Interviewer: The target is the outer membrane protein beta-barrel domain-containing protein from Bergeyella zoohelcum: MKKFLFASAFALLGTVTMNAQKLGVTGGLAHLGATAKLGNEKATNSATGGYIGLLAELPLGAKVKFVPGVNYIFVENSGGVQVPLIFKFNVAEGLNLQAGPQFLFDSGEVPEQFKNYYNKTNIAIAIGAGYDINDNFFIDARYGIQVNNHLKNIPSIANASVRVNTLNVGVGYKF

The starting nanobody, numbered sequentially along its chain, is: EVQLVESGGGLVQAGGSLRLSCVASGITSDQPFMAWYRQPPGNERDWVATIFFDFTFYADSVKGRFTVSRDNAKNTLYLQMNSLEPEDTATYYCWDYLEQIWGQGTLVTVSS

Predicted starting complex, target first:
């Protein structure tokens, strides 16, 4: 599945090039924060790694661009495919605000005993900001807030949920 | 048949430490969702700590003193109890949320 989905994401980026202005590469730090809730109790775990990815920057108007991308996230002994579908809003010289849906498809190893309890698809709303250093180089910080429960097949009486949020901080180059 | 057997209880002086174990049998997989409860003499069973996958949760009365952990290879849940107080005197039980079963309990007595 992950190879097929990854290839499909690349094909989609290629086909969404009407009025395309720039393609790019990006990379940086990825921080994953997981929050578990049991009733009124909360606990958090986190891990930090890196990401590399591709993006297309498609103008929609004078101040708005649609920026679909595909990022490979590598954290500890795992990997995942992140698909941000970001709208960038230019609010000042070089400065943009960002928002849009973002998906993370976990391809990491899940212990066999736990695999039936994890939802492998993370559906999120991303928010962030970026700065175009010049026409080619940029920096970004983007935070993804998971909106679906990361767990499945847990008895509802436990009143349990897990949310995995992501932080991407990185740089990029647009051709 | 799935069974939980606690061990490691005993008499200990205040300020001391004990490590409780809860061994699961009749299960070939790990137990991702387990807890420790305790029943003080003449009182109801109170929640102590929970392990939920890689997350741990603690009752306010034991935070910083007790640590719950799991050894998946041994199907064993542990409770490390440090800085014990007389108020910690109770029968300690393990609970598996998914199998919905209790252990037999192990008595911990903390003397002044």
């Amino acid at each position: 599945m992950k190879k097929f989905l990854f290839a499909s994401a690349f094909a989609l980026l290629g086909t969404v090039t009407m009025n395309a202005q720039k393609l790019g590469v990006t990379g940086g730090l990825a921080h994953l924060g997981a929050t578990a809730k049991l009733g009124n109790e909360k606990a958090t775990n986190s891990a930090t790694g890196g990401y590399i990815g591709l993006l297309a920057e498609l103008p929609l108007g004078a101040k708005v661009k649609f920026v679909p991308g595909v990022n490979y996230i590598f954290v500890e002994n795992s990997g995942g495919v992140q698909v941000p579908l970001i709208f960038k809003f230019n609010v000042a010289e070089g400065l943009n605000l960002q928002a849009g849906p973002q998906f993370l498809f976990d391809s990491g190893e899940v212990p066999e005993q736990f695999k039936n309890y994890y939802n492998k698809t993370n559906i999120a709303i991303a928010i962030g900001a970026g700065y175009d250093i010049n026409d080619n180089f940029f920096i970004d910080a983007r935070y993804g807030i998971q909106v679906n429960n990361h767990l499945k097949n847990i008895p509802s009486i436990a009143n349990a949920s897990v949310r995995v949020n992501t932080l991407n901080v990185g740089v990029g180059y647009k051709f | 048949e799935v069974q939980l057997v606690e061990s490691g209880g005993g008499l200990v002086q205040a300020g001391g430490s004990l490590r409780l174990s809860c061994v699961a049998s009749g299960i070939t997989s790990d137990q991702p969702f387990m807890a420790w409860y305790r029943q003080p003499p003449g009182n109801e069973r109170d929640w102590v700590a929970t392990i939920f996958f890689d997350f741990t949760f603690y009752a306010d009365s034991v935070k910083g003193r007790f640590t719950v952990s799991r050894d998946n290879a041994k199907n064993t849940l542990y409770l490390q109890m440090n800085s014990l107080e007389p108020e910690d005197t109770a029968t300690y039980y393990c609970w598996d949320y998914l199998e919905q079963i209790w252990g037999q309990g192990t008595l911990v007595t903390v003397s002044s």

Designer: Every structure and outcome here is a computed prediction, not a measurement.

Interviewer: How would D30H+F55H in the binder change the interaction?

Designer: It is predicted to weaken it, so the starting design stays. D30 in CDR1 touches target Q113, and F55 in CDR2 lies across target strand residues A34–A36 and A43–N45. The variant finds no reliable pose. Polar histidine may cover that alanine-rich surface poorly, though either mutation could be responsible.

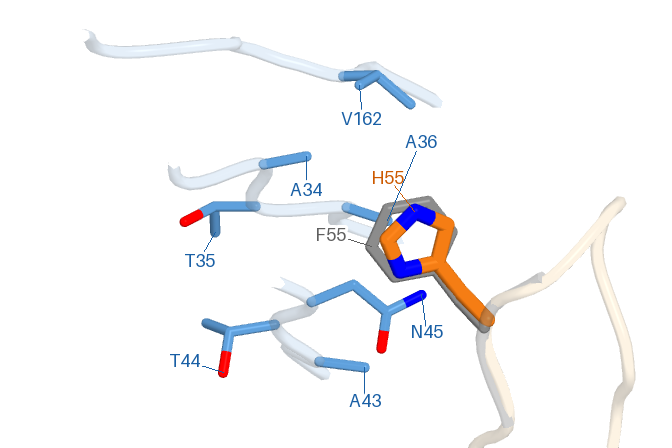
F55H, overlaid on the earlier pose, beside target A34–A36 and A43–N45, with the old side chain gray, the new orange and the target blue. Only one of the repeated predictions is pictured each time, with dashes for its possible hydrogen bonds; the text counts only contacts that most of the models share.

Interviewer: What is the net effect of F57Y+L98K?

Designer: A predicted loss, again without a convincing pose. F57 in CDR2 rests on target A36, L38 and E41–A43, and L98 in CDR3 on target Y117 and P155. Adding a hydroxyl and a charge may disrupt these largely nonpolar contacts.

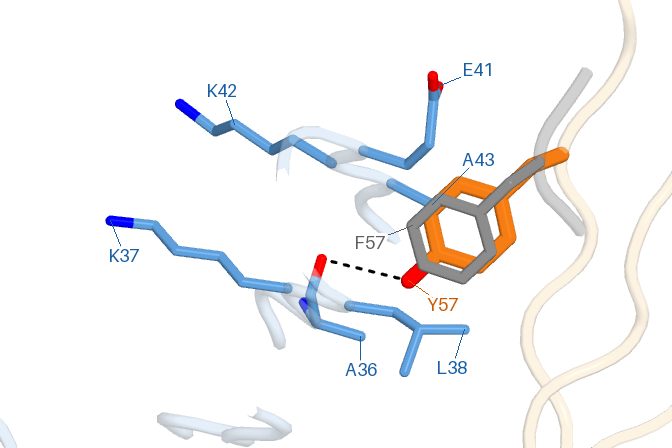
F57Y beside target A36–L38 and E41–A43.

Interviewer: Before I order F33Y+F52I, does it hurt binding?

Designer: No, it is predicted to be essentially neutral, and is not kept. In CDR1, residue 33 leaves target L38 and A158 for Y117, L151 and I154, hydrogen-bonding to the Y117 backbone. In CDR2, isoleucine keeps target L151 but gives up A36, L38 and A160. Gains and losses may cancel.

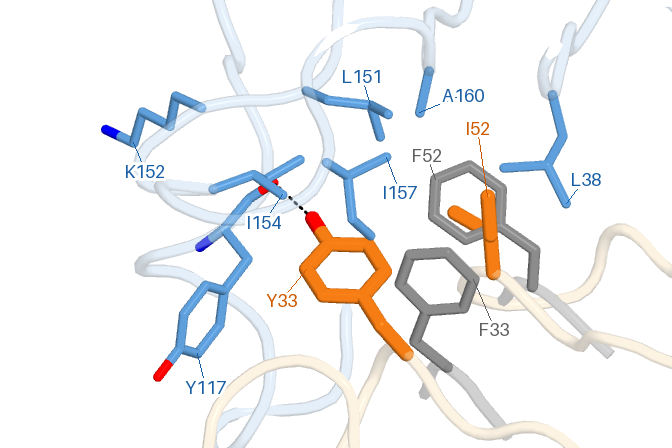
F33Y+F52I among target L38, Y117, L151, I154 and A160.

Interviewer: Is L98W likely to make the binder stickier?

Designer: Yes, it is predicted to be stickier and becomes the incumbent. Leucine touches target Y117 and P155, whereas tryptophan spans I154, P155 and I157. Its broad ring probably buries more of this hydrophobic stretch.

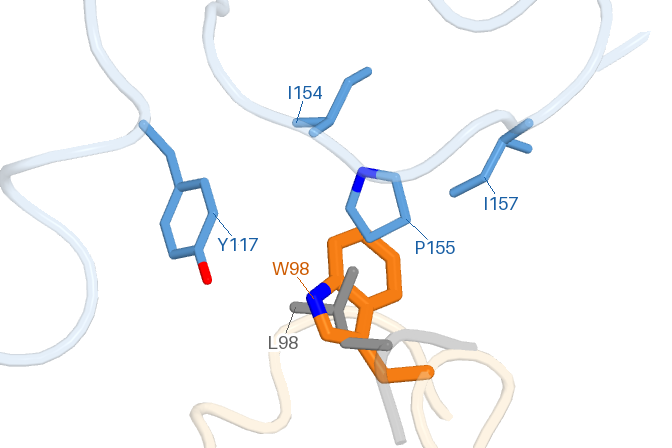
L98W with target Y117, I154, P155 and I157.

Interviewer: Does F53G outperform the incumbent?

Designer: No, it is predicted to do far worse. F53 in CDR2 nestles among target F114, Y117, Y118, L151 and I154. Glycine has no side chain to fill that aromatic and aliphatic pocket, which probably explains why no dependable pose emerges.

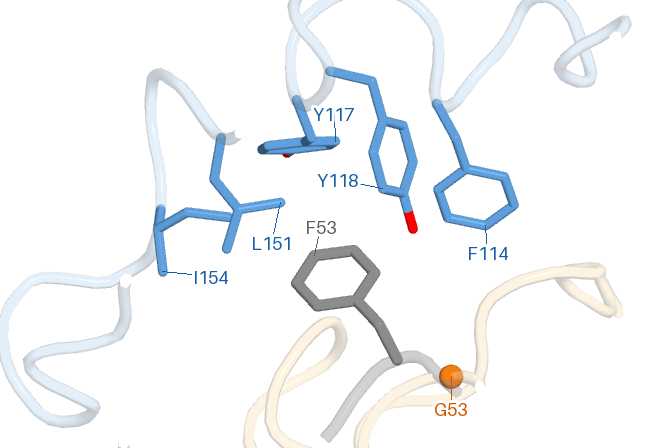
F53G amid target F114, Y117, Y118, L151 and I154.

Interviewer: Does D30N+F55S make the binder stick better?

Designer: No, predicted binding is much worse, and the pose is uncertain. In the incumbent, D30 contacts target Q113 and F114 and hydrogen-bonds to Y117, while F55 covers the strands around target A36 and A43. Asparagine removes a charge and serine removes a large nonpolar face; either could matter.

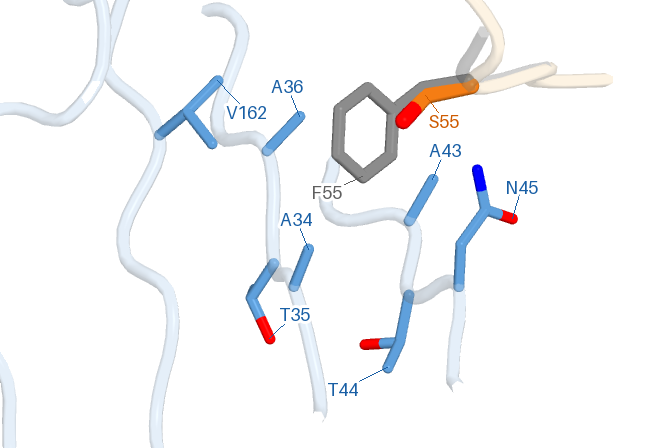
F55S, overlaid on the earlier pose, beside target A34–A36, A43–N45 and V162.

Interviewer: How would P32F change the interaction?

Designer: Probably very little, by the prediction, so the incumbent stays. Proline in CDR1 touches target F114, and phenylalanine adds Y117 and I154. However, binder D30 and R70 lose contact with F114, perhaps offsetting the gain.

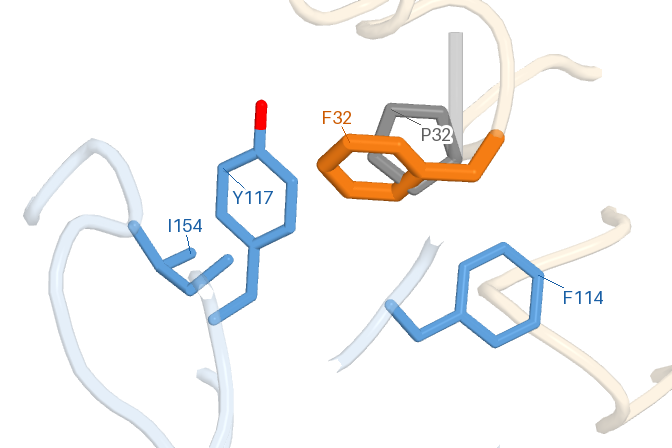
P32F with target F114, Y117 and I154.

Interviewer: What is the net effect of P32F+F33L?

Designer: A predicted gain, and both mutations carry forward. F32 now reaches target F114, Y117, P155 and I157, while L33 keeps target L38 and releases I157. Since P32F alone is neutral, the smaller neighbor may give the new ring room to settle.

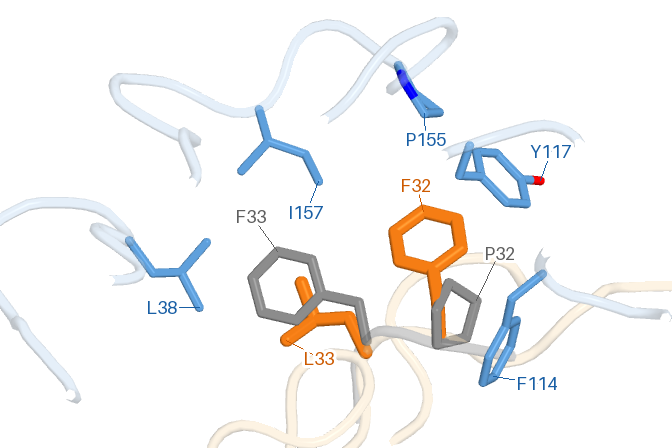
P32F+F33L with target L38, F114, Y117, P155 and I157.

Interviewer: Would S29D+Q31L+F52L hurt binding?

Designer: No, it is predicted to help, making this the incumbent. In CDR1, S29 has no lasting contact, but aspartate hydrogen-bonds to target Y117 as binder D30 lets go of it. Residue 31 loses its faint touch on target F114. L52 keeps target L151, trading A36 and L38 for A160. No single mutation can take the credit.

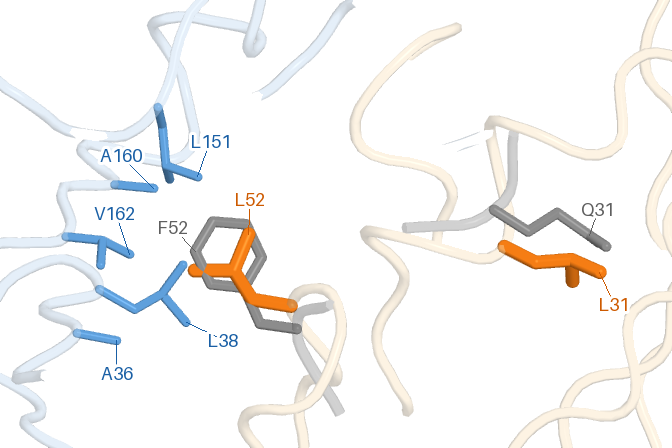
Q31L+F52L, shown with target A36, L38, L151, A160 and V162.

Interviewer: Is F55W+Y97W+Q100Y likely to be stickier?

Designer: No, it is expected to be far less sticky. W55 keeps its strand contacts and adds target V162. In CDR3, residues 97 and 100 still touch target A158 and I157, respectively. Elsewhere, binder D29, L33 and L52 lose packing. The bulkier rings may shift the fit, but the contacts hardly explain so large a drop.

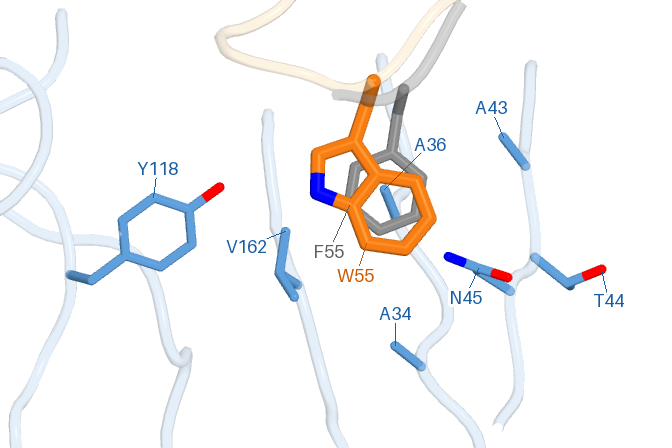
F55W with target A34, A36, A43–N45 and V162.

Interviewer: Does T28S+F53G outperform the incumbent?

Designer: Yes, it is predicted to, and both mutations are kept. S28 in CDR1 only grazes target Y117, where threonine has no stable contact. G53 gives up the pocket, just brushing target Y118, but binder F32 now contacts F114, Y117, Y118, L151 and I154, the very residues F53 vacates. That replacement ring, absent when F53G comes alone, probably makes glycine acceptable. Binder D29 and D30 both hydrogen-bond to Y117 as well.

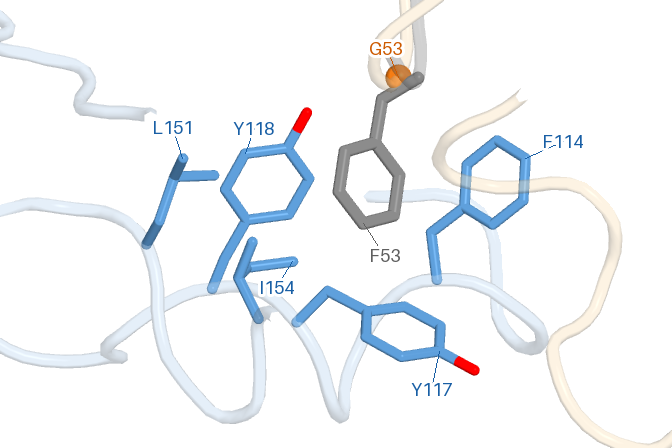
F53G amid target F114, Y117, Y118, L151 and I154.

Interviewer: Does S28T+F32P+W98L make the binder stick better?

Designer: No, these reversions make predicted binding much worse. T28 drifts off target Y117, P32 loses Y118, L151 and I154, and L98 also loses I154. The hydrogen bonds from binder D29 and D30 disappear. With glycine at 53, the pocket is probably left underfilled, though the mutations are not separated.

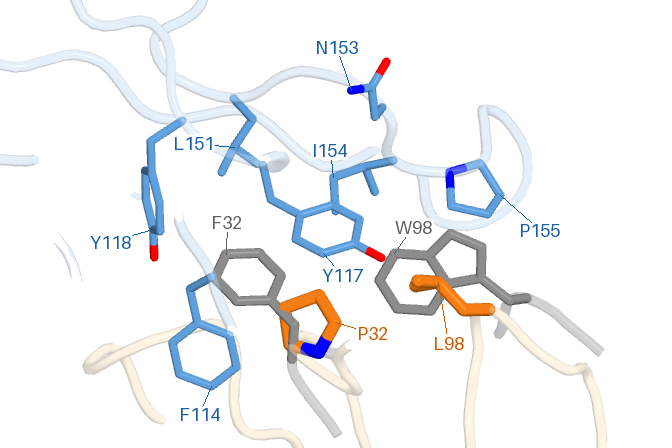
F32P+W98L with target F114, Y117, Y118, L151, I154 and P155.

Interviewer: How would F57Y+Y58W+Y97L change the interaction?

Designer: It is predicted to weaken it greatly. Y57 keeps most of its packing, loses target K37 and gains a hydrogen bond to the A36 backbone. Residue 58 in CDR2 loses a glancing contact with target E41, and L97 still meets target A158. These modest changes do not account for the loss.

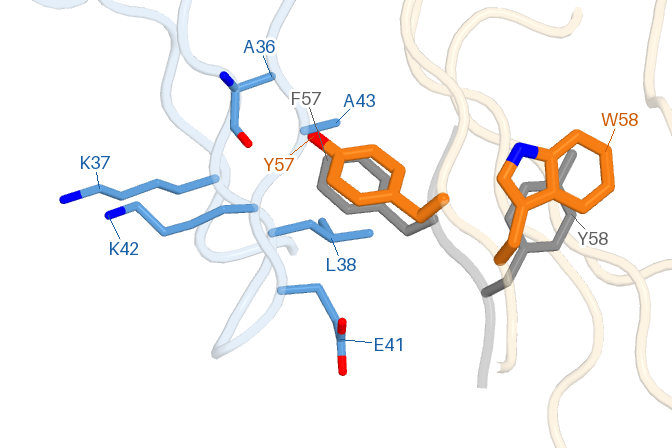
F57Y+Y58W with target A36–L38 and E41–A43.

Interviewer: What is the net effect of F32G+Y97S?

Designer: A large predicted loss, with no trustworthy pose. The variant removes the ring in the pocket around target Y117 and the ring against target A158. Glycine at both 32 and 53 plausibly leaves the pocket empty, although Y97S may contribute.

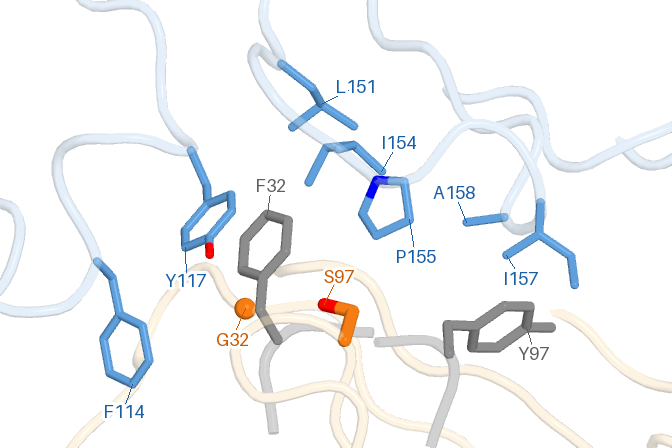
F32G+Y97S with target F114, Y117, L151, I154 and A158.

Interviewer: If I order D54I, does binding suffer?

Designer: No, it is predicted to be about neutral, and the incumbent stays. Aspartate in CDR2 skims target N45 and Y118, while isoleucine rests against N45. That polar partner probably offers little reward for a hydrophobic side chain.

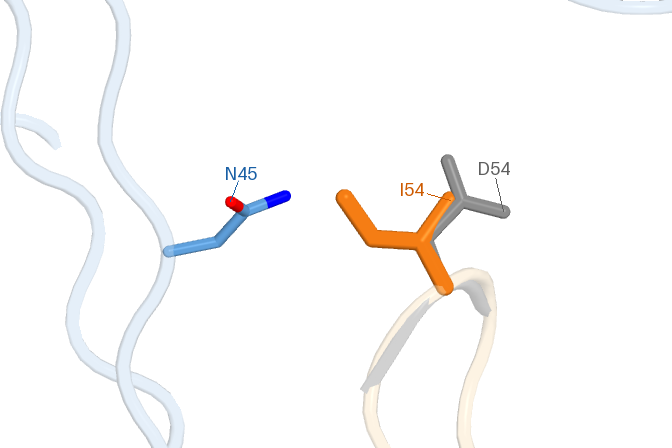
D54I beside target N45.

Interviewer: Is Q100G likely to make it stickier?

Designer: No, predicted binding is about unchanged, so it is not kept. Glutamine only brushes target I157, and glycine makes no lasting contact, suggesting this side chain contributes little.

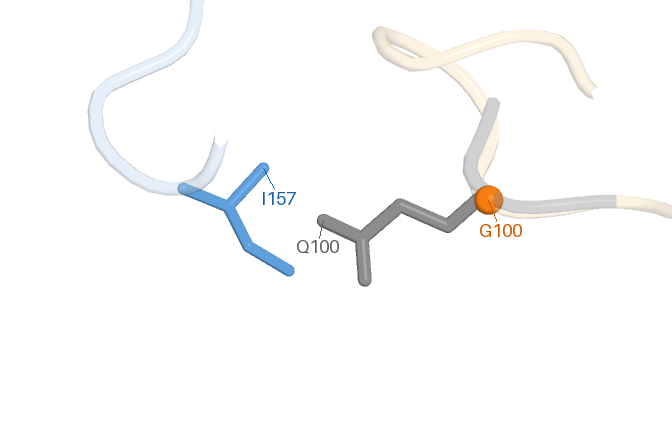
Q100G beside target I157.

Interviewer: Which design is best overall?

Designer: The one carrying T28S+S29D+Q31L+P32F+F33L+F52L+F53G+L98W. It has a confidently modelled interface and is predicted to bind far better than the start: EVQLVESGGGLVQAGGSLRLSCVASGISDDLFLMAWYRQPPGNERDWVATILGDFTFYADSVKGRFTVSRDNAKNTLYLQMNSLEPEDTATYYCWDYWEQIWGQGTLVTVSS

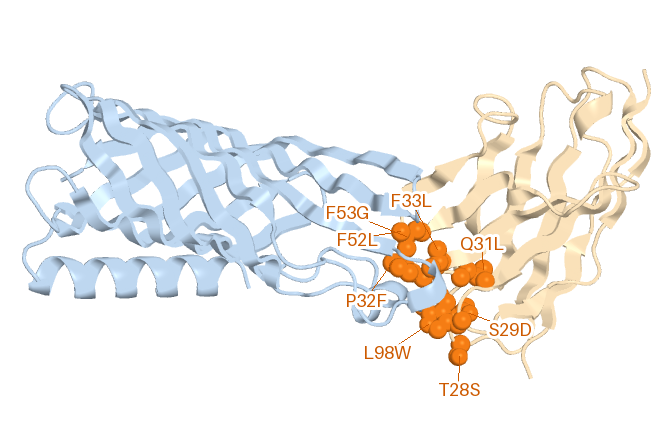
The final complex, with the target pale blue, the binder pale orange and side chains that differ from the start as orange spheres.

Interviewer: What does this target want from a binder?

Designer: The predictions favor an aromatic ring in the pocket formed by target F114, Y117, Y118, L151 and I154. Binder position 53 or 32 can supply it, and the best design uses F32 with small G53 and with L33 alongside. They also favor tryptophan at 98 against the target's hydrophobic stretch around I154 and P155, the clearest gain from a lone mutation.

On the target's strands, they favor keeping F55 and F57 over the surface around A36, L38 and A43, and nearby Y97 against target A158. Every variant replacing these fares worse, though always with other mutations present. Aspartates at 29 and 30 provide hydrogen bonds to target Y117, and L52 covers target L151, while 54 and 100 appear tolerant.

The predictions argue against leaving the pocket without a ring, making the main nonpolar contacts polar, or enlarging several side chains at once on the assumption that more bulk packs better.